# Nanobody variants against the hydrogenase formation protein HypC

The target is hydrogenase isoenzymes formation protein HypC from Bacteroidales.

Target sequence: MCLAVPGKIISIDRSIPEMTMAKVDFGGILKNICIEWVDVKQGDYILAHAGIAISVVDEKEAEETLKDLKELQKCIS

Starting nanobody (VHH), numbered sequentially along the chain: QVQLVESGGGLVQAGGSLRLSCAASGFSGNFAEMGWYRQAPGKQRELVAAIHNFDMPDYADFVKGRFTISRGNAKNTVYLQMNSLSVEDTAVYYCATVKKARGPKYDFDYWGQGTQVTVSS

Folding the sequences together gives this model.
């Protein structure tokens, strides 16, 4: 069972109609994510599945999750 | 004009089953989320089940495996299979949708008129 890593929206590209893409930072790893089905802006946090944003995560909860993942990495590394 | 039409409600004895259907019209794209809510007299409307565009279902705790939400073959159609019904499931059931997800909680823009489900003992 994998923990979901929240991604922070870095930039949004609206140049392709009906296929809005975002550059998203997942704890240091940047990926291009389709955000057509979420209502978000730069700085918001999302969860993605198969390259598509499926939900918006509260900023405080996202930051707590990322902190917890860092602590877990210390314990197992 | 987005319109949601629910069907499949009715009277059923406890322990029985019903299948609710909802068809959305007036939108050519895909809704990000579709779901079912219910409201009993004098109670607040509560989420029963929701399903994301990629068939990822989410259920309220009281469902306890008795209900199944699914998308139909027809675009923007959703079903709720309700098994092992009890009197406590008596309520008006509403279909709801949203074009884009906005937050950690479900926040729907479009609602059907509701379909009555009555469970007799």
């Amino acid at each position: 069972m994998c923990l979901a890593v929240p991604g922070k929206i870095i930039s949004i590209d609206r140049s392709i109609p009906e296929m809005t893409m975002a550059k998203v930072d997942f704890g240091g790893i940047l990926k291009n994510i389709c955000i057509e089905w979420v209502d978000v802006k730069q700085g918001d946090y999302i969860l993605a599945h198969a390259g598509i944003a499926i939900s918006v995560v509260d900023e405080k909860e996202a930051e707590e999750t990322l902190k917890d993942l860092k602590e877990l990495q210390k314990c197992i590394s | 004009q987005v319109q949601l039409v629910e069907s499949g409600g009715g009277l059923v004895q406890a322990g029985g089953s019903l299948r609710l259907s909802c068809a959305a019209s007036g939108f050519s794209g895909n809704f990000a989320e579709m779901g079912w809510y219910r409201q009993a007299p004098g109670k607040q409307r509560e989420l029963v089940a929701a399903i994301h565009n990629f068939d990822m279902p989410d259920y309220a705790d009281f469902v306890k495996g008795r209900f199944t939400i699914s998308r139909g073959n027809a675009k923007n159609t959703v079903y709720l299979q309700m098994n092992s019904l009890s009197v406590e499931d008596t309520a008006v059931y509403y279909c709801a949708t949203v074009k884009k997800a906005r937050g950690p909680k479900y926040d729907f823009d479009y609602w059907g008129q509701g379909t009555q489900v009555t469970v007799s003992s």

All structures and outcomes described here are computed predictions, plausible but not verified by measurement.

## Step 1: Ala101 to Phe

Binder Ala101, in CDR3, forms backbone-to-backbone hydrogen bonds with target Trp37 and Asp39. Changing it to Phe is disfavored by the calculation, so the starting design remains the incumbent, the best design so far. The variant has no reliable placement on the target. A bulky ring may be hard to accommodate where the two backbones run so close.

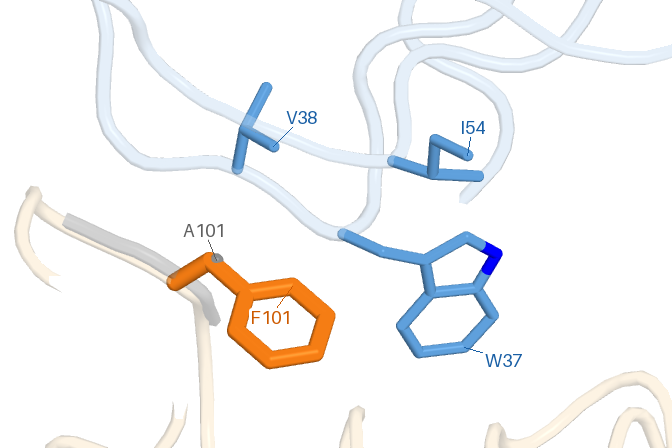
Ala101 to Phe, with the old side chain in gray, the new one in orange, and target Trp37, Val38 and Ile54 in blue. In every panel, a dashed line is a polar contact in that particular model; the discussion ignores those that don't recur across predictions.

## Step 2: Asn30 to Tyr

In CDR1, binder Asn30 makes a backbone hydrogen bond to target Trp37. The edit to Tyr leaves predicted affinity about the same, and the incumbent stays. Tyr30 makes the same bond, which probably depends little on the side chain.

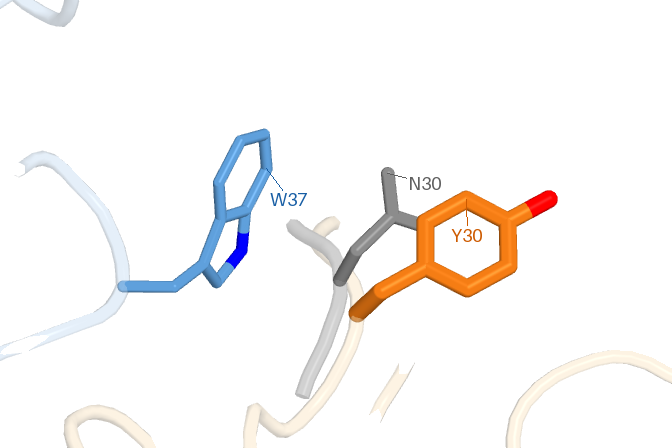
Asn30 to Tyr, beside target Trp37.

## Step 3: Ala32 to Val

Binder Ala32, in CDR1, rests against target Trp37. Replacing it with the branched Val is predicted to destabilize the complex, and Ala is retained. The modelled arrangement is too uncertain for its contacts to explain the loss.

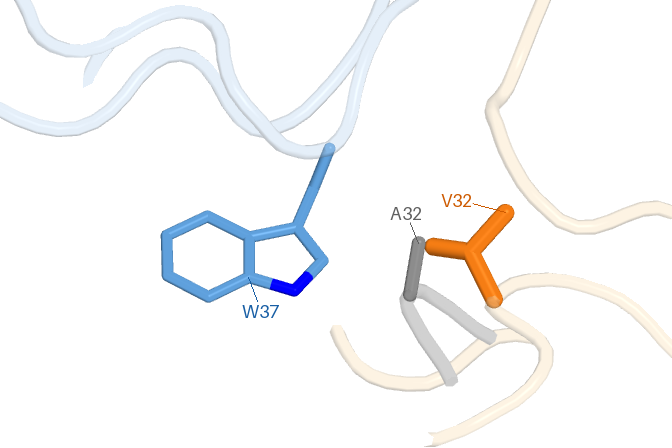
Ala32 to Val, with target Trp37.

## Step 4: Gly103 to Lys

Binder Gly103, in CDR3, only grazes target Val56. The predicted effect of Lys is neutral, and the edit is not kept. Lys103 lies against target Val56 and forms a salt bridge with Asp58. Elsewhere, binder Phe54 gains contact with target Trp37, while binder Arg102 loses its packing against target Asp39. These changes may cancel, and an exposed salt bridge often barely repays the cost of stripping water from its charges.

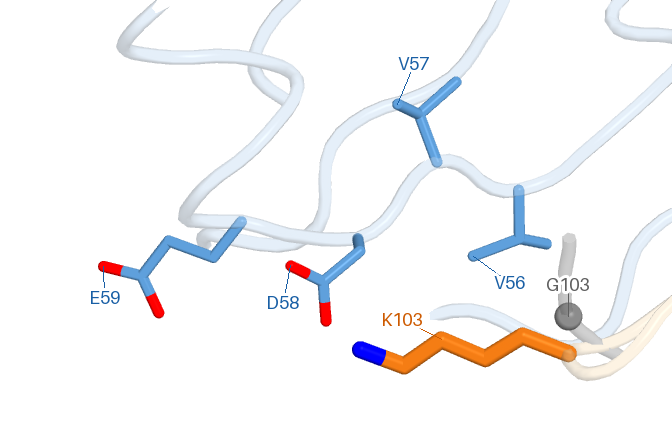
Gly103 to Lys, with target Val56, Val57, Asp58 and Glu59.

## Step 5: Glu33 to Val

Binder Glu33, in CDR1, has marginal contact with target Ile54. The edit to Val is predicted to be harmless but brings no gain, so Glu stays. Val33 makes no consistent contact with the target, suggesting that this position contributes little to the interface.

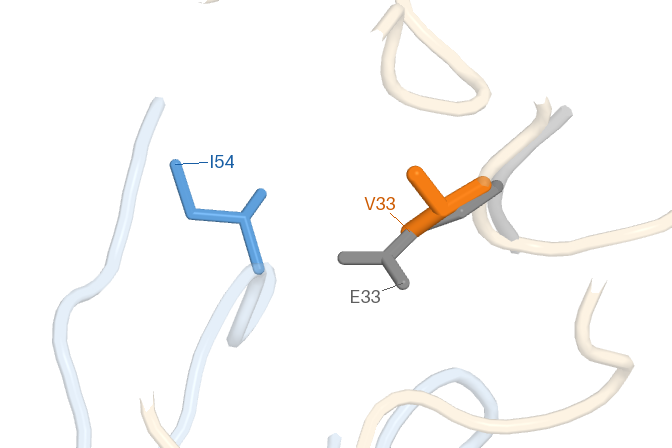
Glu33 to Val, near target Ile54.

## Step 6: Gly103 to Tyr

Binder Gly103, with its faint contact to target Val56, now becomes Tyr. Predicted affinity increases, and this variant becomes the incumbent. Tyr103 lies across target Val56, Val57 and Asp58, where a strand runs into a loop, although binder Arg102 again loses its packing against target Asp39. The broad ring probably buries surface that Gly leaves open, and it has less flexibility to give up than Lys.

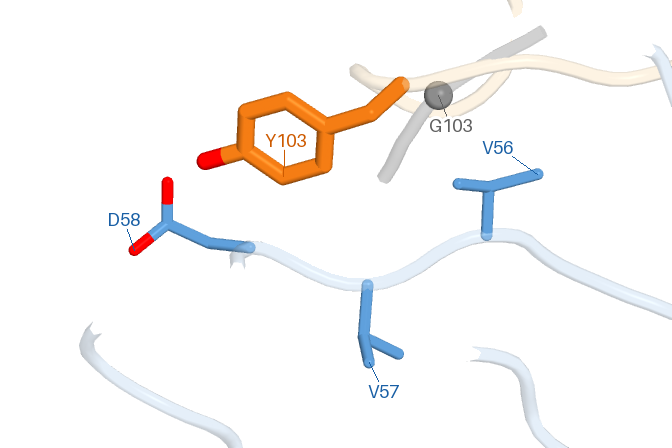
Gly103 to Tyr, with target Val56, Val57 and Asp58.

## Step 7: Ala101 to Trp

Binder Ala101, whose backbone pairs with target Trp37 and Asp39, is enlarged to Trp. The predicted effect is negative, and the incumbent stands. Trp101 keeps both hydrogen bonds and adds packing against target Trp37, Val38 and Ile54. Binder Asn53 gains contact with target Trp37, but binder Phe54 loses contact with target Ile54. Together with the Phe result in step 1, this suggests that a large ring at 101 disturbs the surrounding fit, even when it makes contacts of its own.

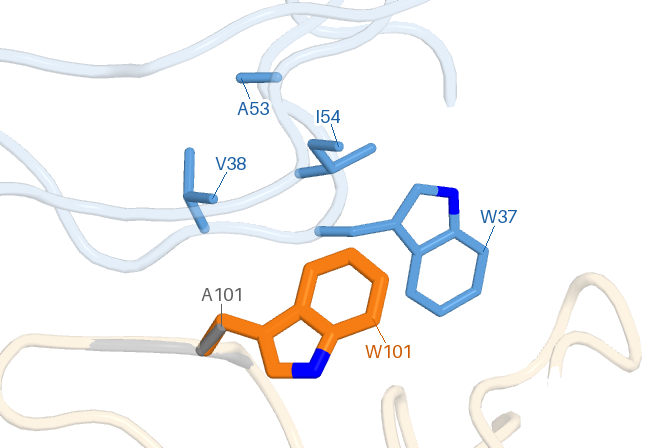
Ala101 to Trp, with target Trp37, Val38, Ala53 and Ile54.

## Step 8: His52 to Gln

Binder His52, in CDR2, just brushes target Ile54. The calculation is indifferent to Gln here, so His remains. Gln52 makes an equally light contact, consistent with exchanging one polar side chain for another of similar reach.

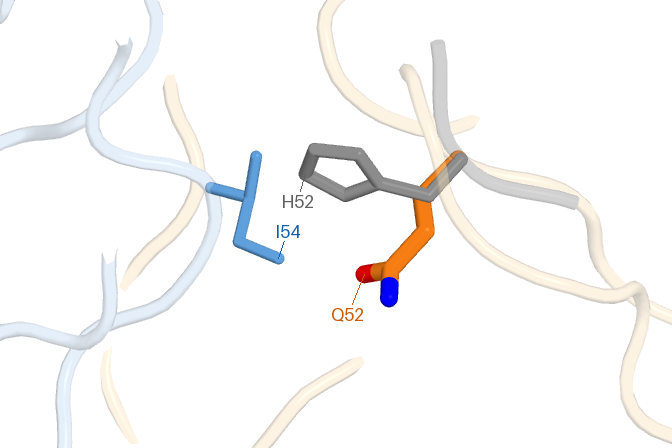
His52 to Gln, near target Ile54.

## Step 9: Ala32 to Ile

Binder Ala32, seated against target Trp37, is changed to Ile. Predicted affinity holds about level, and the edit is not carried forward. Ile32 still meets Trp37, but binder Phe54 loses contact with target Ile52, and binder Lys100 loses its hydrogen bond to the backbone of target Glu36. Since Ile is tolerated, size alone cannot explain the result with Val, although that edit was made on a different incumbent.

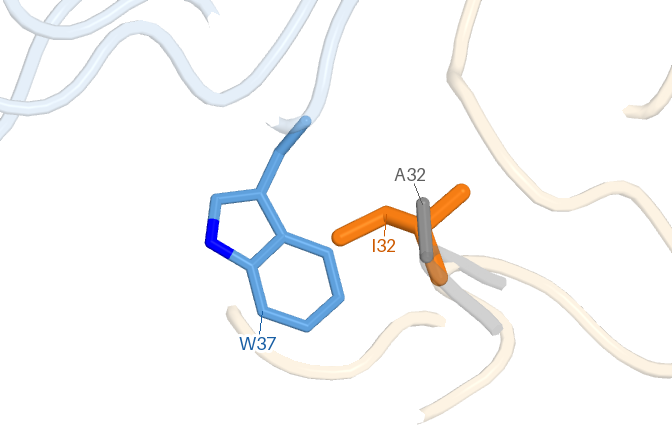
Ala32 to Ile, beside target Trp37.

## Step 10: Arg102 to Leu

In the incumbent, binder Arg102 of CDR3 only skims target Asp39 and Val56. The edit to Leu is strongly disfavored by the calculation and is discarded. No dependable binding geometry emerges, and the light contacts of Arg do not explain so large a loss. Its positive charge may complement the acidic target surface nearby, or it may support the shape of CDR3.

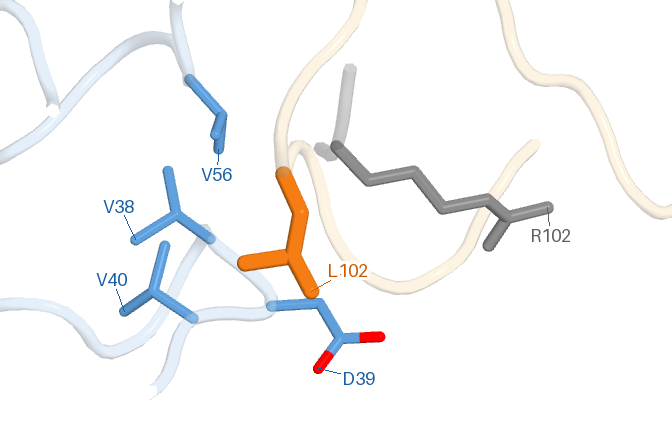
Arg102 to Leu, with the variant laid onto the earlier design's pose beside target Val38, Asp39, Val40 and Val56.

## Step 11: Tyr103 to Met

Binder Tyr103 covers target Val56, Val57 and Asp58. With Met in its place, predicted affinity decreases, so Tyr stays. Met103 reaches Val56 and Asp58 but not Val57. A narrow, flexible chain probably covers this patch less well than a flat ring.

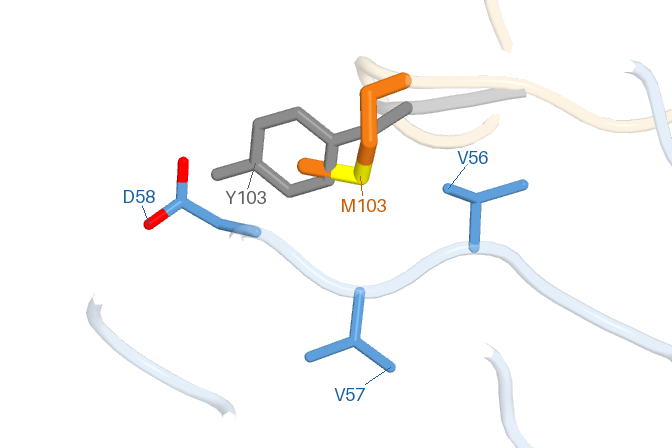
Tyr103 to Met, with target Val56, Val57 and Asp58.

## Step 12: Lys100 to Met

Binder Lys100, in CDR3, lies along target Trp37, Val38 and Asp39 and donates a hydrogen bond to the backbone of target Glu36. The edit to Met is predicted to be harmful and is dropped. Met100 preserves the packing but loses the bond. Because Met resembles Lys in shape, the comparison points to the charged amino group as the missing feature.

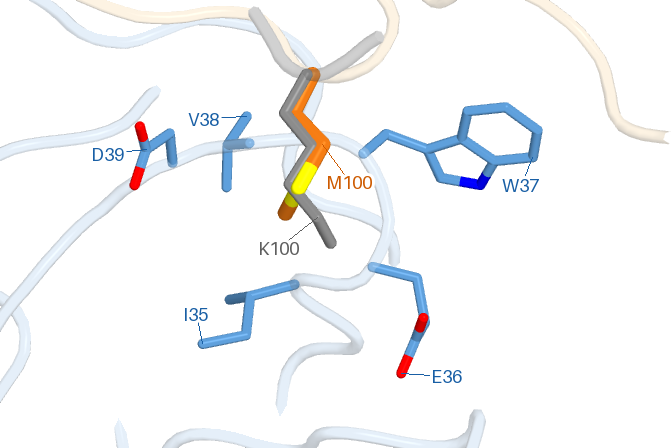
Lys100 to Met, with target Ile35 through Asp39.

## Step 13: Asn53 to Ile

Binder Asn53, in CDR2, makes only glancing contact with target Trp37. Changing it to Ile is predicted to stabilize the complex, and the edit joins Tyr103 in a new incumbent. Ile53 sits against Trp37. A hydrocarbon side chain likely suits the indole ring better than a polar amide, which is costly to remove from water.

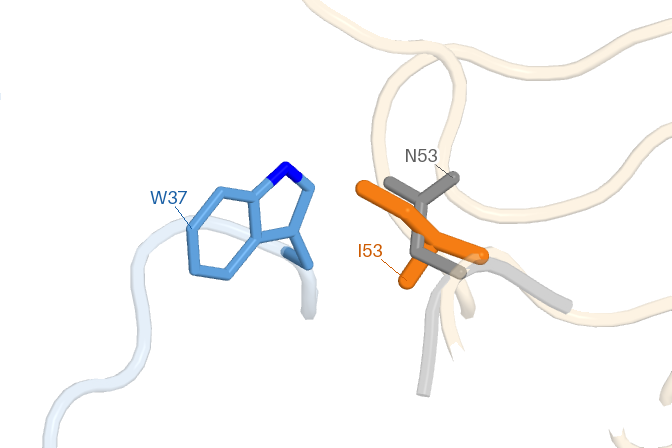
Asn53 to Ile, beside target Trp37.

## Step 14: Asn30 to Ile

In this incumbent, binder Asn30 is only loosely in touch with target Trp37. Ile is neither favored nor disfavored by the calculation, and Asn is kept. Ile30 makes a backbone hydrogen bond to Trp37, and binder Phe54 gains contact with target His49. With Asn, Tyr and Ile faring alike, side-chain identity appears to matter little here.

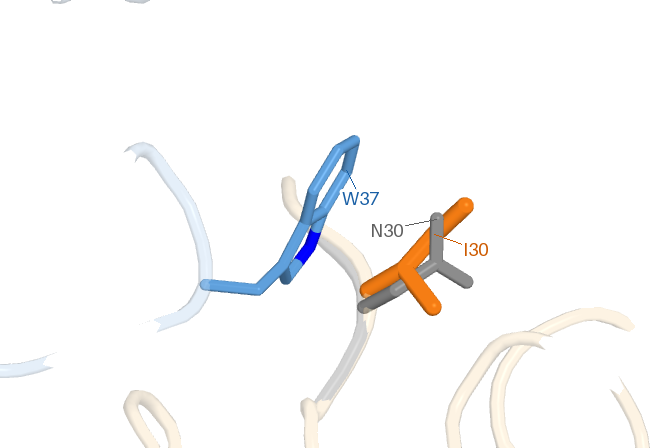
Asn30 to Ile, with target Trp37.

## Step 15: Tyr103 to Ala

Binder Tyr103, spanning target Val56, Val57 and Asp58, is cut back to Ala. The edit is predicted to destabilize the complex, leaving the incumbent in place. Ala103 contacts only Val56, supporting the inference that Tyr helps by covering the whole patch.

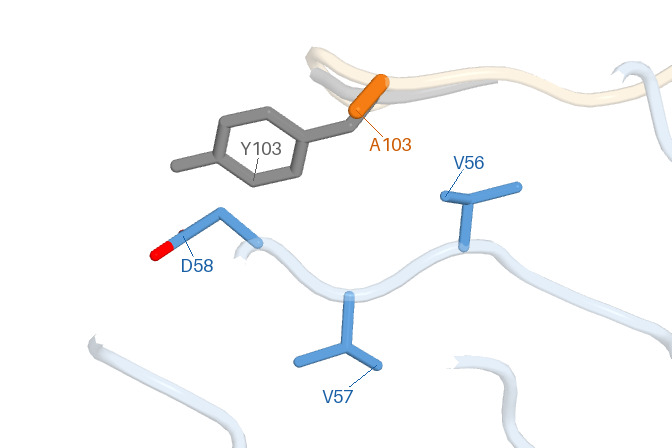
Tyr103 to Ala, with target Val56, Val57 and Asp58.

## Step 16: Lys100 to Tyr

Binder Lys100 now forms a salt bridge with target Glu36, besides bonding to its backbone and lying along Trp37, Val38 and Asp39. The predicted effect of Tyr is strongly negative, and Lys remains. Tyr100 touches all of these target residues but makes neither polar interaction. The loss is larger than with Met, perhaps because a rigid ring also fits this loop poorly. New packing between binder Asn30 and target Trp37 does not compensate.

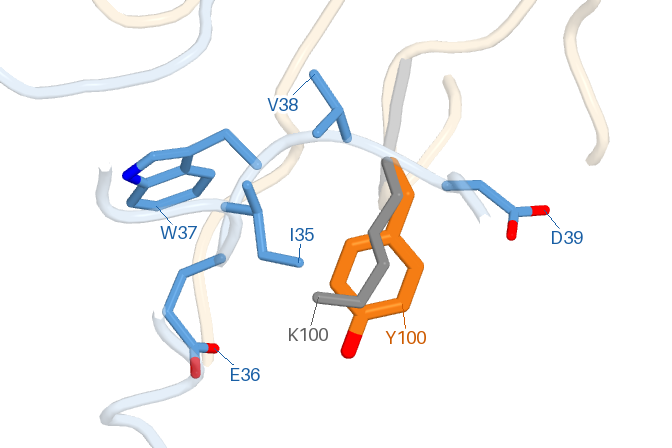
Lys100 to Tyr, with target Ile35 through Asp39.

## Step 17: Lys100 to Val

The same binder Lys100, tied to target Glu36 and resting along the adjoining loop, is shortened to Val. Predicted affinity decreases, and the incumbent is unchanged. Val100 still contacts target Trp37, Val38 and Asp39, but both the hydrogen bond and the salt bridge are gone. Every replacement tried here keeps the packing and loses the polar link to Glu36, which makes that link the likely advantage of Lys.

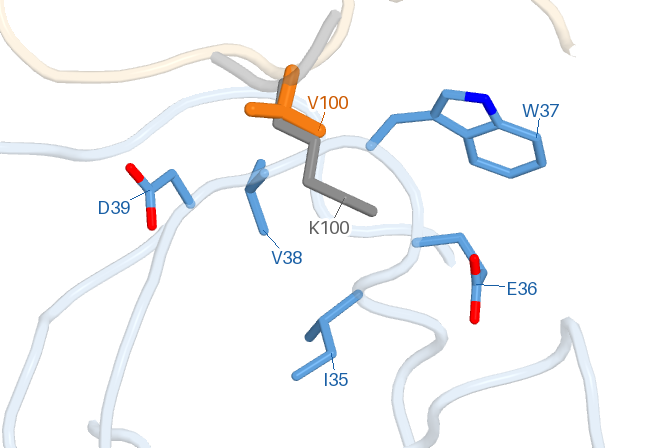
Lys100 to Val, with target Ile35 through Asp39.

## Step 18: Phe54 to Ile

Binder Phe54, in CDR2, leans on target Trp37 and Ile52. The edit to Ile is predicted to be helpful, and the variant becomes the incumbent. The new side chain instead meets target His49 and target Ile54, both in strands, while binder Asn30 and His52 gain packing against target Trp37. The smaller residue may fit the strand surface better and let its neighbors settle around the indole ring.

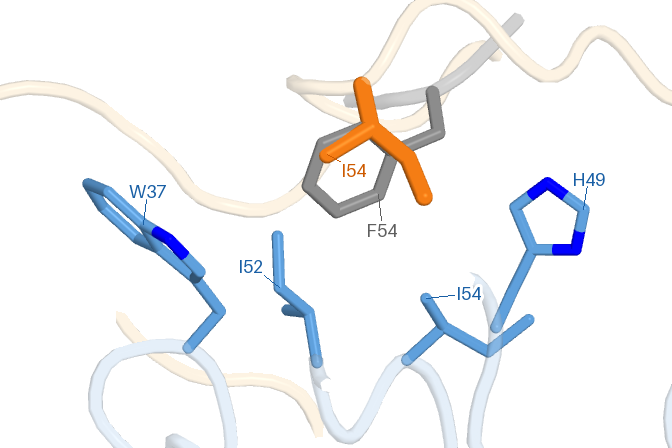
Binder Phe54 to Ile, with target Trp37, His49, Ile52 and Ile54.

## Step 19: Lys99 to Leu

Binder Lys99, in CDR3, scarcely reaches target Trp37. With Leu, predicted affinity is essentially unchanged, and the incumbent stays. Leu99 is just as peripheral. Unlike the charge on neighboring Lys100, this one appears dispensable.

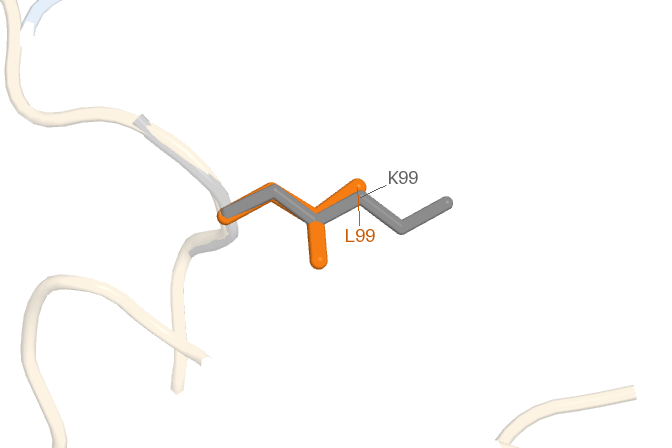
Lys99 to Leu, with no target residue close enough to be drawn.

## The final design

The best design overall is the incumbent from step 18, which carries Gly103 to Tyr, Asn53 to Ile and Phe54 to Ile. The calculation strongly favors it over the starting design, and its interface is predicted with moderate confidence.

Final sequence: QVQLVESGGGLVQAGGSLRLSCAASGFSGNFAEMGWYRQAPGKQRELVAAIHIIDMPDYADFVKGRFTISRGNAKNTVYLQMNSLSVEDTAVYYCATVKKARYPKYDFDYWGQGTQVTVSS

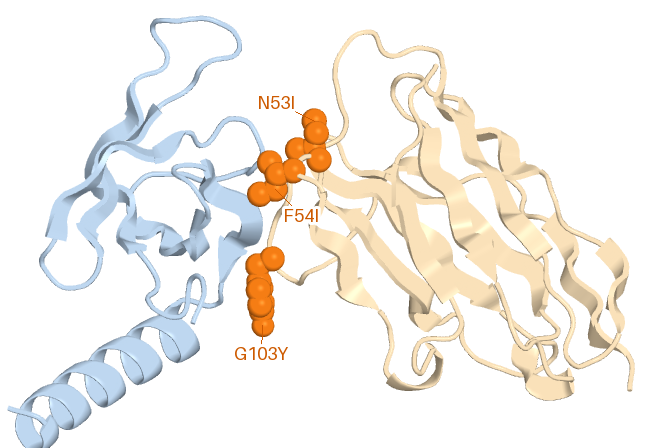
The whole final complex, with the target in pale blue, the binder in pale orange, and side chains that differ from the start as orange spheres.

## What this target wants from a binder

Along the target loop from Glu36 to Asp39, the predictions favor a close, partly polar fit by CDR3. Binder Lys100 supplies both a chain that packs along the loop and a charged tip that engages target Glu36. The small binder Ala101 pairs its backbone with the loop, and Arg is strongly preferred to Leu at binder position 102 despite its sparse contacts.

Around target Trp37 and the nearby strands, the predictions favor aliphatic side chains in CDR2. Binder Ile53 joins Asn30, Ala32 and His52 around the target's indole ring, while binder Ile54 and Met56 cover target His49 and Ile54. Binder His52 also packs against target Ile54 and bonds to its backbone. Over target Val56 to Asp58, the broad ring of binder Tyr103 fares best among the residues tried.

The predictions argue against uncharged replacements at binder position 100, large aromatic rings at 101, Leu at 102 and smaller side chains at 103. Enlarging binder Ala32 offers no predicted gain and can be harmful, while the edits tried at binder positions 30, 33, 52 and 99 make little difference.